# Recognition of a Bacterial Carrier Domain by a Helical Minibinder

## The target and the starting design

The target was a carrier domain-containing protein from *Anaerobiospirillum thomasii*, or possibly one domain of it. Carrier domains are small helical proteins that shuttle covalently attached intermediates between enzymes.

Target sequence: MEIKNFISFLEDFLRSFCDDESIKLDENTTLSELPEWSSMALVSSLTTIQSNFNVVADLDKVYSAITVGDLYKAFQ

The binder was a minibinder of 87 residues.

Starting design: SEVARRSRDVFLADLGKAAEVIDRFEAGEDADRLIEELDVPEAPPDAPPAFFDIRALVRDVLDGLKRGDAKARLVKDSVREVLEASQ

Predicted structure:
């Protein structure tokens, strides 16, 4: 899974999930600063990413992730 | 790390409680009562903002399920999938 494809996918998912087309992500985006980053968004993004890319998340890395780049590493 | 592993265990335990509450709601139990009964530890007074707020998650999911909201159904299914994948 390439990081560009991960970021594009997550951006599209959050825009749809939160009804906010203004959401923009890059590798350095801090997850907790996104107003739409919620427990619902976290849980749903995990399973959606796993299904779309056929990967399994490392939950230890997910829970400790600060940025979008950190979250990406949880699926490597 | 040991800190990350402890946090993961708490996260999974909280998801387990959420899944049980959602199951009981779908079986016909009252959402407000289920939320009142939700047995999760209170955050310490000076805790940083929780990365994961299970009480808010359950409230939002049950509210959405009452309305037939597709987003709430997605989150419900996601909770179950995360738990199954971690077993």
């Amino acid at each position: 899974m390439e990081i560009k494809n991960f970021i594009s996918f997550l951006e599209d998912f959050l825009r749809s999930f939160c009804d906010d087309e203004s959401i923009k992500l890059d590798e350095n985006t801090t997850l907790s600063e996104l107003p739409e980053w919620s427990s619902m968004a976290l849980v749903s993004s995990l399973t959606t990413i796993q299904s779309n890319f056929n990967v399994v998340a490392d939950l230890d890395k997910v829970y400790s992730a600060i940025t979008v780049g950190d979250l990406y590493k949880a699926f490597q | 790390s040991e800190v990350a592993r402890r946090s993961r265990d708490v996260f999974l335990a909280d998801l387990g409680k959420a899944a049980e509450v959602i199951d009981r709601f779908e079986a016909g139990e009252d959402a407000d009562r289920l939320i009142e009964e939700l047995d999760v530890p209170e955050a310490p007074p000076d805790a940083p903002p929780a990365f994961f707020d299970i009480r808010a998650l359950v409230r939002d999911v049950l509210d959405g399920l009452k309305r037939g909201d597709a987003k709430a159904r997605l989150v419900k299914d996601s909770v179950r999938e995360v738990l199954e994948a971690s077993q």

All structures and outcomes here are computed, not measured: each effect is read from how a structure prediction model scored the interface.

In the modelled complex, the binder used helices 1, 3 and 4 and the loop before helix 3. On helix 1, S7 and F11 met target Y63, while R8 and L12 met target L59. In the loop, F51 lay against target L42 and Y63, F52 against S39 and V43, and the backbone of D53 hydrogen-bonded to S39. On helix 3, L57 and D60 reached target M40. On helix 4, K71, L74 and V75 gathered around target F17, with S78 and E81 further along at T47. The surface was thus largely nonpolar, with polar groups at its margins.

Each variant below was built on the parent, meaning the best design so far.

## E2P + V82R

Two changes were made together. E2, near the start of helix 1, had no steady contact with the target. V82, on helix 4, lightly touched target V43, L46, T47 and L59. It was E2P + V82R whose consequences were examined here: predicted binding worsened, and the parent was kept. The model did not place either new residue reliably, so no new contacts can be described. A charged arginine may have suited V82's mostly nonpolar surroundings poorly, but the share owed to E2P is unknown.

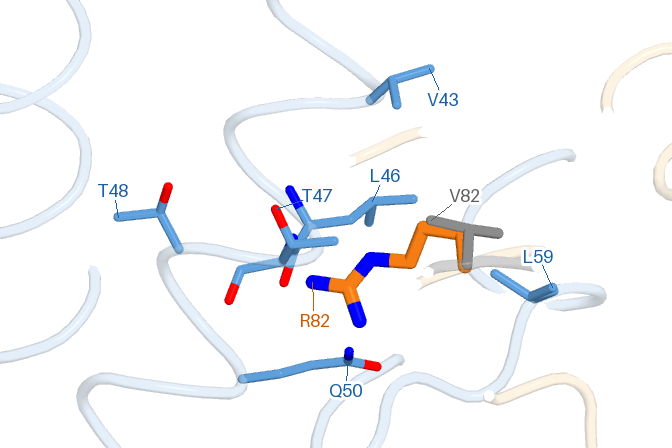
V82R laid onto the earlier design's pose, with the old side chain in gray, the new one in orange and target residues V43, L46, T47, T48, Q50 and L59 in blue. Throughout, dashed lines are the polar contacts of just the one model drawn; a bond that most other predictions lack is treated as absent in the text.

## F11M + D53S

F11, on helix 1, lay against target Y63, and the backbone of D53, in the loop, hydrogen-bonded to target S39. Summed up in a word, F11M + D53S was neutral for predicted binding, and the parent stayed in place. M11 touched both L59 and Y63, while S53 kept only a slight contact with S39 in place of the hydrogen bond. Methionine is also nonpolar, which may be why it served at position 11.

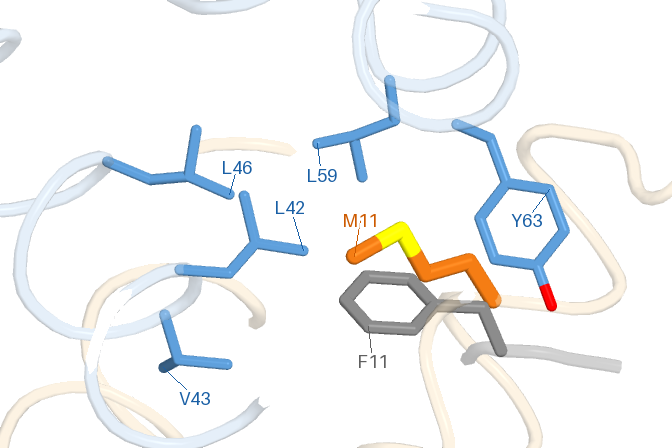
F11M beside target residues L42, V43, L46, L59 and Y63.

## F51V

F51, in the loop, rested on target L42 and Y63. This single change exchanged its aromatic ring for a small aliphatic side chain. It seemed that F51V, when placed in the parent, was favorable to predicted binding, and the variant became the new parent. Yet V51 made only a light contact with Y63, and the contact with L42 was gone. The contacts do not explain the gain.

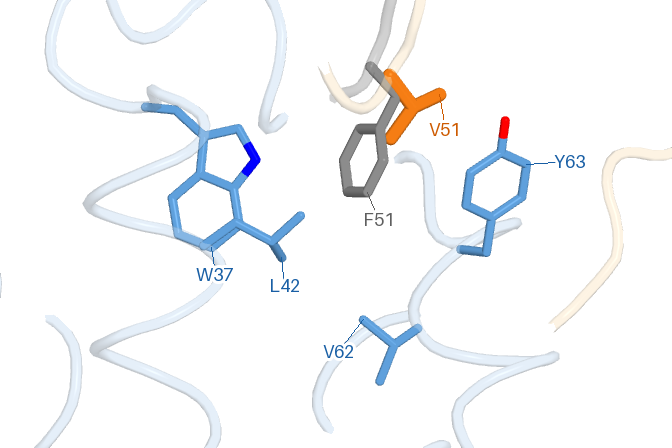
F51V beside target residues W37, L42, V62 and Y63.

## V79I

V79, on helix 4, lightly touched target V43. The change added a single methylene group. For V79I, the predicted affinity was at parity with the parent, which was retained. I79 touched V43 just as lightly. Elsewhere, A4 gained a contact with target D60, while F52 lost V43 and L74 lost F17. Since both side chains are aliphatic, a small effect is unsurprising.

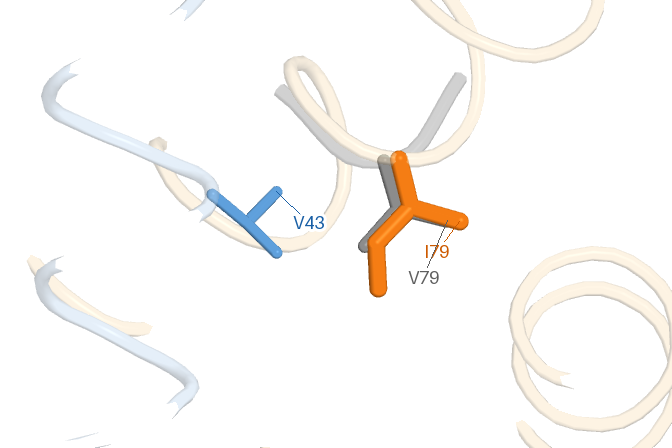
V79I beside target residue V43.

## L74M

L74, on helix 4, lay against target F13, F17 and S44. After L74M, the binder was predicted to hold on to the target about as tightly as the parent did, and the parent was not replaced. M74 kept F17 but lost F13 and S44. Retaining a nonpolar side chain against the phenylalanine may have been enough.

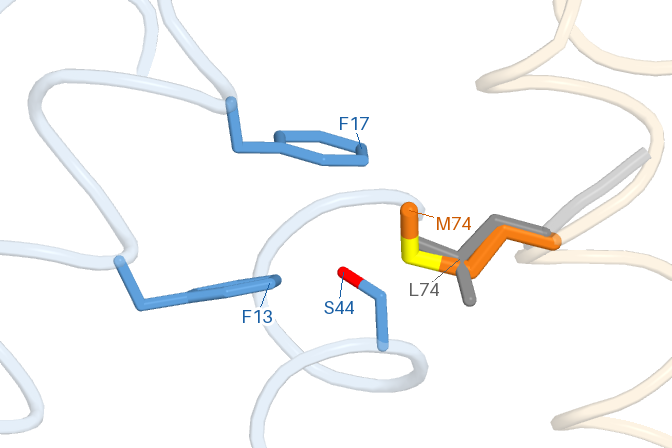
L74M beside target residues F13, F17 and S44.

## D60I

D60, on helix 3, sat against target M40. The change replaced a charged side chain with a branched, nonpolar one. It was D60I whose consequences were examined here: predicted binding worsened greatly, and the parent was kept. The model gave I60 no dependable position. A nonpolar residue might have been expected to suit methionine, so the known contact does not account for the loss.

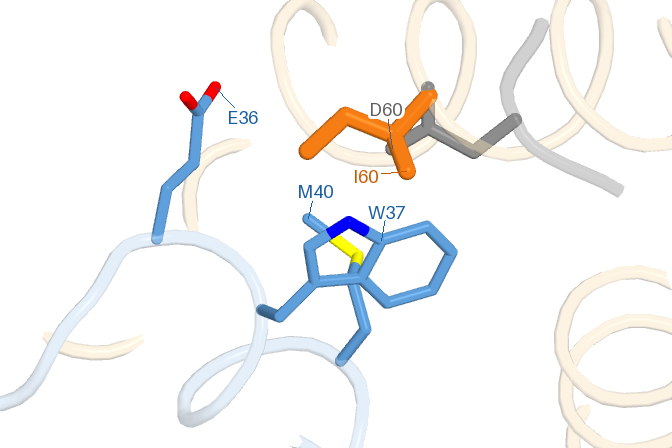
D60I beside target residues E36, W37 and M40.

## L12Y + V82K

L12, on helix 1, lay against target L59. V82, on helix 4, lightly touched L46, T47 and L59. Summed up in a word, L12Y + V82K was much worse for predicted binding, and the parent remained. Neither new residue was placed reliably. Lysine, like arginine, would bring a positive charge to a largely nonpolar patch, but the bulkier, more polar tyrosine could equally have contributed.

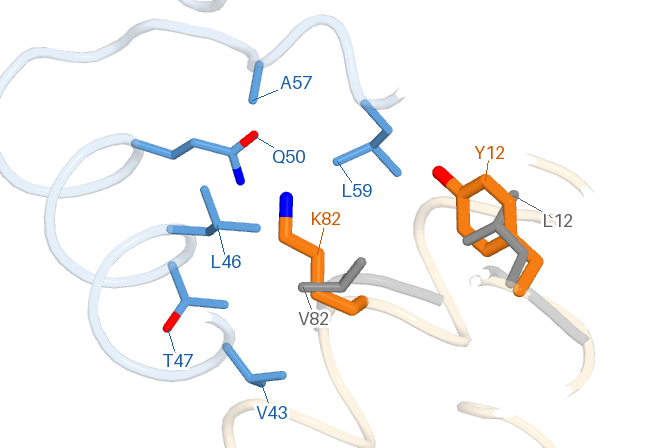
V82K and L12Y beside target residues V43, L46, T47, Q50, A57 and L59.

## S78Y + V79I

S78, on helix 4, touched target V43 and T47 and hydrogen-bonded to T47. Its neighbor V79 had its light contact with V43. It seemed that S78Y + V79I, when placed in the parent, was unfavorable to predicted binding, so the parent carried on. Y78 touched S44 and T47, and its backbone hydrogen-bonded to T47. I79 still brushed V43, but L74 lost F13, F17 and S44. Because V79I alone had been neutral in this same parent, suspicion falls on S78Y, perhaps through the bulk of tyrosine.

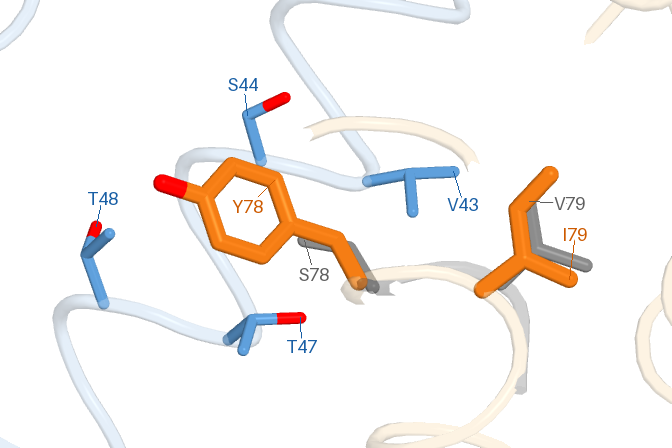
S78Y and V79I beside target residues V43, S44, T47 and T48.

## F52T + K71L

F52, in the loop, covered target S39 and V43. K71, on helix 4, lay against F17, its side chain hydrogen-bonding to that residue's backbone and forming a salt bridge with D19. For F52T + K71L, the predicted affinity showed a large loss, and the parent was retained. The model settled on no reliable placement for either residue. Leucine cannot form K71's hydrogen bond or salt bridge, and threonine offers less nonpolar surface than phenylalanine; the two effects cannot be separated.

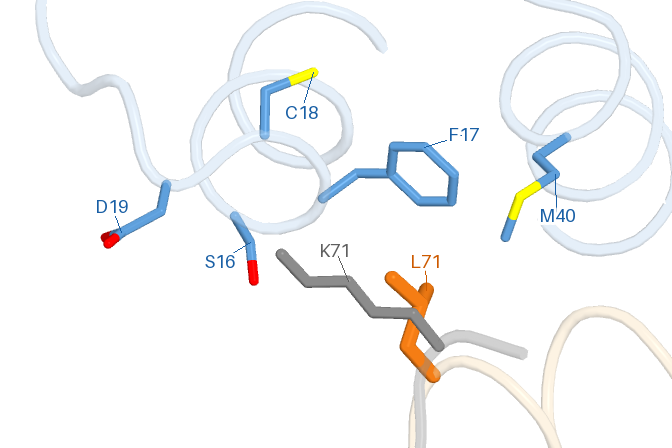
K71L beside target residues S16, F17, C18, D19 and M40.

## R8E + L57S

R8, on helix 1, touched target L59 and D60. L57, on helix 3, touched S39 and M40. After R8E + L57S, the binder was predicted to hold on to the target more loosely than the parent did, and the parent was kept. E8 lay near D60 and touched Y63, while S57 kept only M40. L15 gained V43, but L12 lost L59, F52 lost V43, and the D53 backbone lost its hydrogen bond to S39. Repulsion between E8 and the like-charged D60 may have contributed, as may the smaller, polar serine.

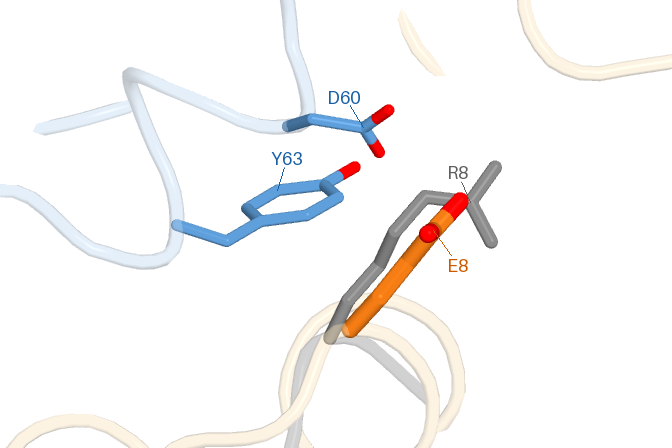
R8E, with the old binder laid onto the new pose, beside target residues D60 and Y63.

## A85R + S86N

A85 and S86, near the end of helix 4, had no steady contact with the target. The paired change gave both positions longer, polar side chains. It was A85R + S86N whose consequences were examined here: predicted binding improved greatly, and the variant became the new parent. R85 lay against target Q50 and V56, its side chain hydrogen-bonding to the backbone of V55. N86 touched L59 and hydrogen-bonded to Q50 and, through its side chain, to the backbone of A57. A4 also gained D60. The new polar contacts plausibly drove the gain, though the pair's shares are unknown.

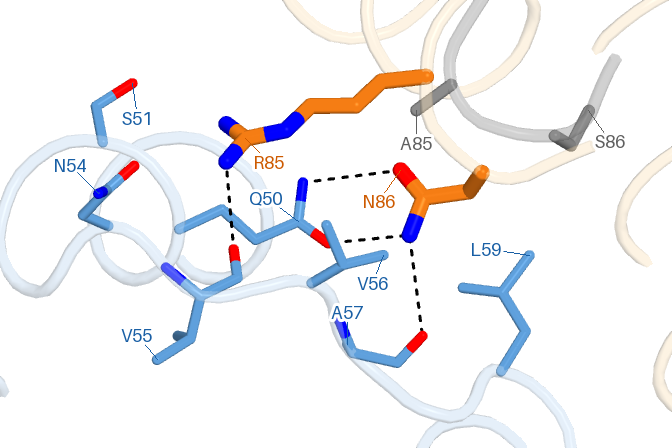
A85R and S86N beside target residues Q50, S51, N54, V55, V56, A57 and L59.

## S7A + V75T

S7, on helix 1, touched target Y63. V75, on helix 4, lay against F17 and M40. Summed up in a word, S7A + V75T was much worse for predicted binding, and the parent stayed. A7 made only slight contact with D60 and Y63. T75 kept M40 and gained a hydrogen bond to S44, but lost F17. F52 gained Y63, while L74 lost F13, V82 lost L46 and R85 lost Q50. Threonine is more polar than valine, which may have suited F17 less well, but S7A was not tested apart.

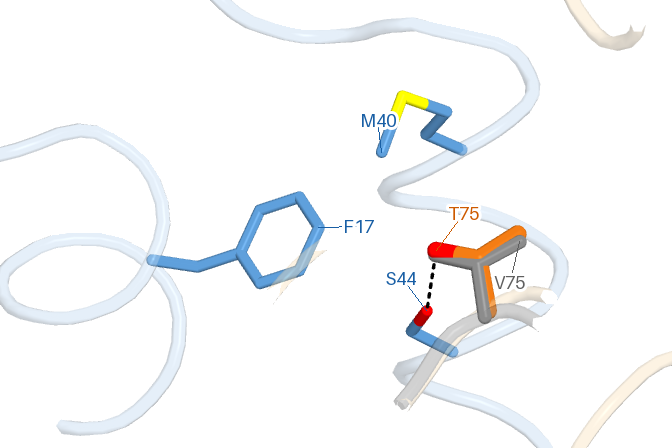
V75T beside target residues F17, M40 and S44.

## A4G + L57W

A4, on helix 1, touched target D60, and L57, on helix 3, lay against S39 and M40. It seemed that A4G + L57W, when placed in the parent, was strongly unfavorable to predicted binding, and the parent was kept. Neither new residue had a trustworthy position. Tryptophan may simply have been too large for the space leucine filled, though glycine's part remains open.

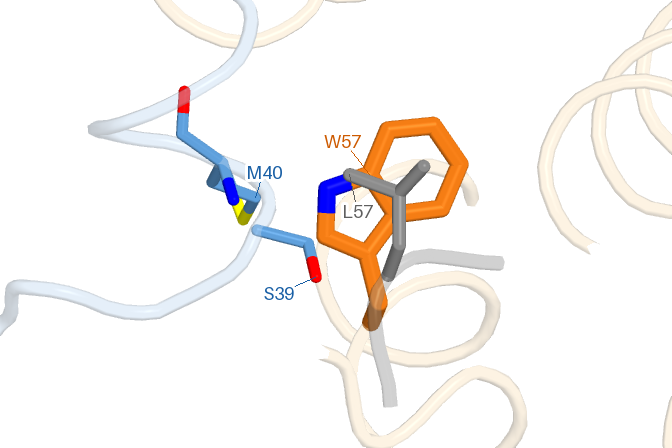
L57W beside target residues S39 and M40.

## F52Y

F52, in the loop, lay against target S39, L42 and V43. The change added one hydroxyl group to its ring. For F52Y, the predicted affinity showed a loss, and the parent was retained. Y52 kept L42 and met Y63, but lost S39 and V43. Elsewhere, F11 lost L59, V61 lost M40, and K71 lost its salt bridge with D19. The added polarity may have fitted poorly at a largely nonpolar site.

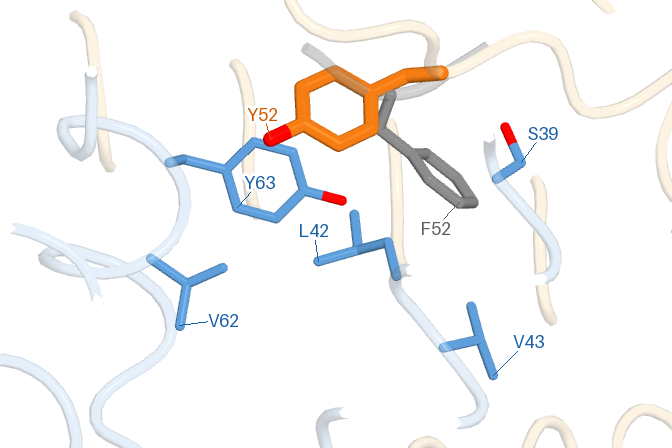
F52Y beside target residues S39, L42, V43, V62 and Y63.

## F11W + V82F

F11, on helix 1, lay against target L46, L59 and Y63, and V82, on helix 4, against L46. Both changes enlarged nonpolar side chains. After F11W + V82F, the binder was predicted to hold on to the target more tightly than the parent did, and the variant became the new parent. W11 touched L59 and Y63 and hydrogen-bonded to Y63, while F82 reached L46, Q50 and L59. P49 gained L31, S32 and a backbone hydrogen bond to W37. In exchange, R8 lost D60, V61 lost M40, and K71 lost its salt bridge with D19. Greater aromatic surface may explain the gain, but the two changes were not separated.

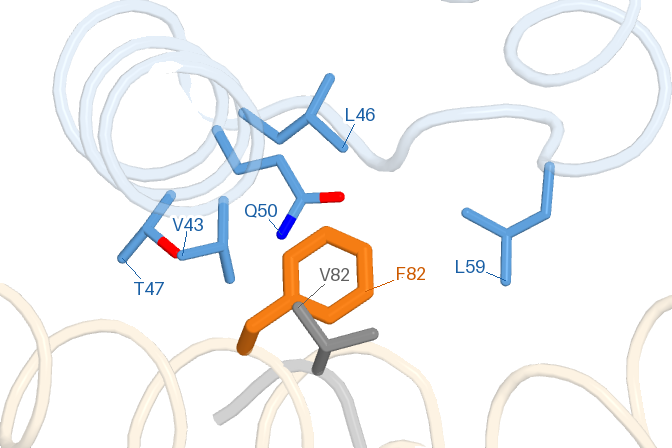
V82F beside target residues V43, L46, T47, Q50 and L59.

## L57M

L57, on helix 3, touched target S39 and M40. The change kept a nonpolar side chain but removed its branching. It was L57M whose consequences were examined here: predicted binding worsened greatly, and the parent was kept. M57 still touched S39 and M40, L74 gained F13, and F82 gained V43. Nothing in these contacts explains so large a loss.

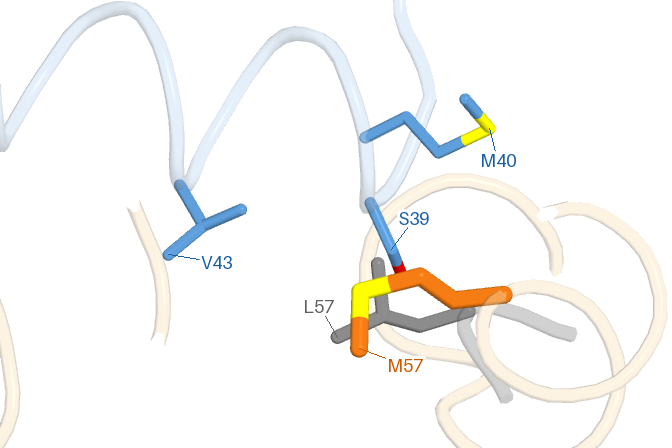
L57M beside target residues S39, M40 and V43.

## F52Y + D77R

F52 again lay against target S39, L42 and V43, and D77, on helix 4, had no steady contact. Summed up in a word, F52Y + D77R was worse for predicted binding, and the parent was not replaced. Y52 touched L42 and Y63, its side chain hydrogen-bonding to the backbone of V62; R77 still had no steady contact. V51 gained W37, L74 gained F13 and F82 gained V43, but P49 lost L31, S32 and its hydrogen bond to W37. F52Y alone had also been unfavorable in an earlier parent, which again suggests that the added hydroxyl did not suit this site.

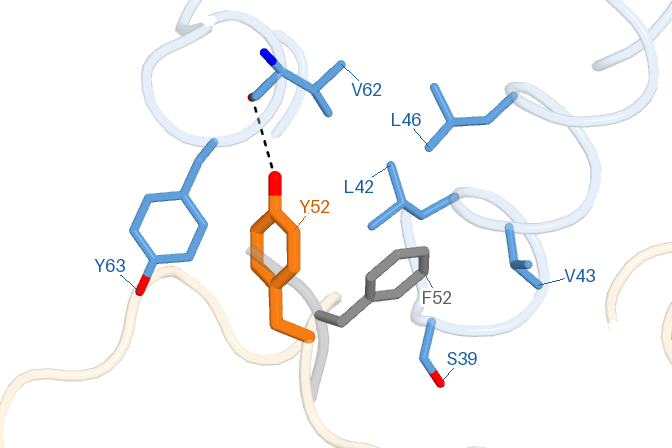
F52Y, from the variant that also carried D77R, beside target residues S39, L42, V43, L46, V62 and Y63.

## The best design

The overall best was the parent that carried F51V, A85R, S86N, F11W and V82F. Its predicted binding was far better than that of the starting design, and its modelled interface was confident.

Final design: SEVARRSRDVWLADLGKAAEVIDRFEAGEDADRLIEELDVPEAPPDAPPAVFDIRALVRDVLDGLKRGDAKARLVKDSVREFLERNQ

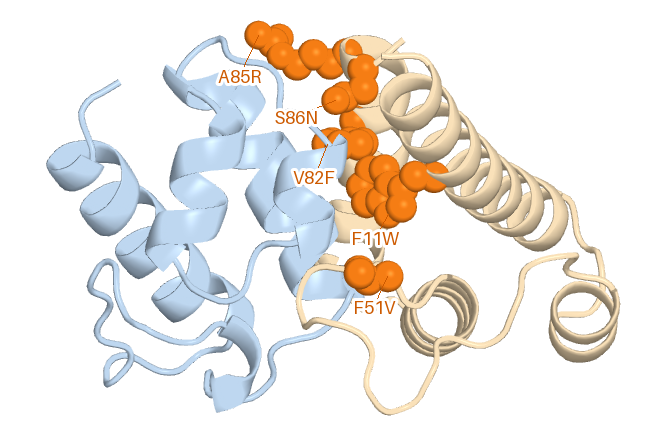
The whole final complex, with the target in pale blue, the binder in pale orange and the side chains that differ from the start as orange spheres.

## What this target wants from a binder

The predictions favor a nonpolar core with polar contacts at the end of helix 4. Position 52 appears to want phenylalanine, facing target S39, L42 and V43: tyrosine was unfavorable both alone and with D77R, and threonine fell in a poor pair. Position 57 favors leucine against S39 and M40. Methionine alone was costly there, and serine and tryptophan each appeared in losing pairs. Position 60 favors aspartate over isoleucine, for reasons the contacts leave unclear.

Near target L46, L59 and Y63, the predictions favor large nonpolar side chains at positions 11 and 82, with tryptophan and phenylalanine succeeding as a pair. Methionine at 11 was tolerated alongside D53S. Positive charge at 82 is best avoided, although arginine and lysine were tried only with other changes. At position 51, valine was preferred to phenylalanine.

At positions 85 and 86, arginine and asparagine together offer hydrogen bonds around target Q50, N54 and V55, the clearest opportunity for polar side chains. Around target F17, it seems prudent to keep K71 and V75, though their replacements were tested only in pairs. Positions 74 and 79 tolerated conservative nonpolar swaps, whereas 78 probably favors a small residue. Negative charge at position 8, close to target D60, is a reasonable thing to avoid, but that lesson also rests on a paired change.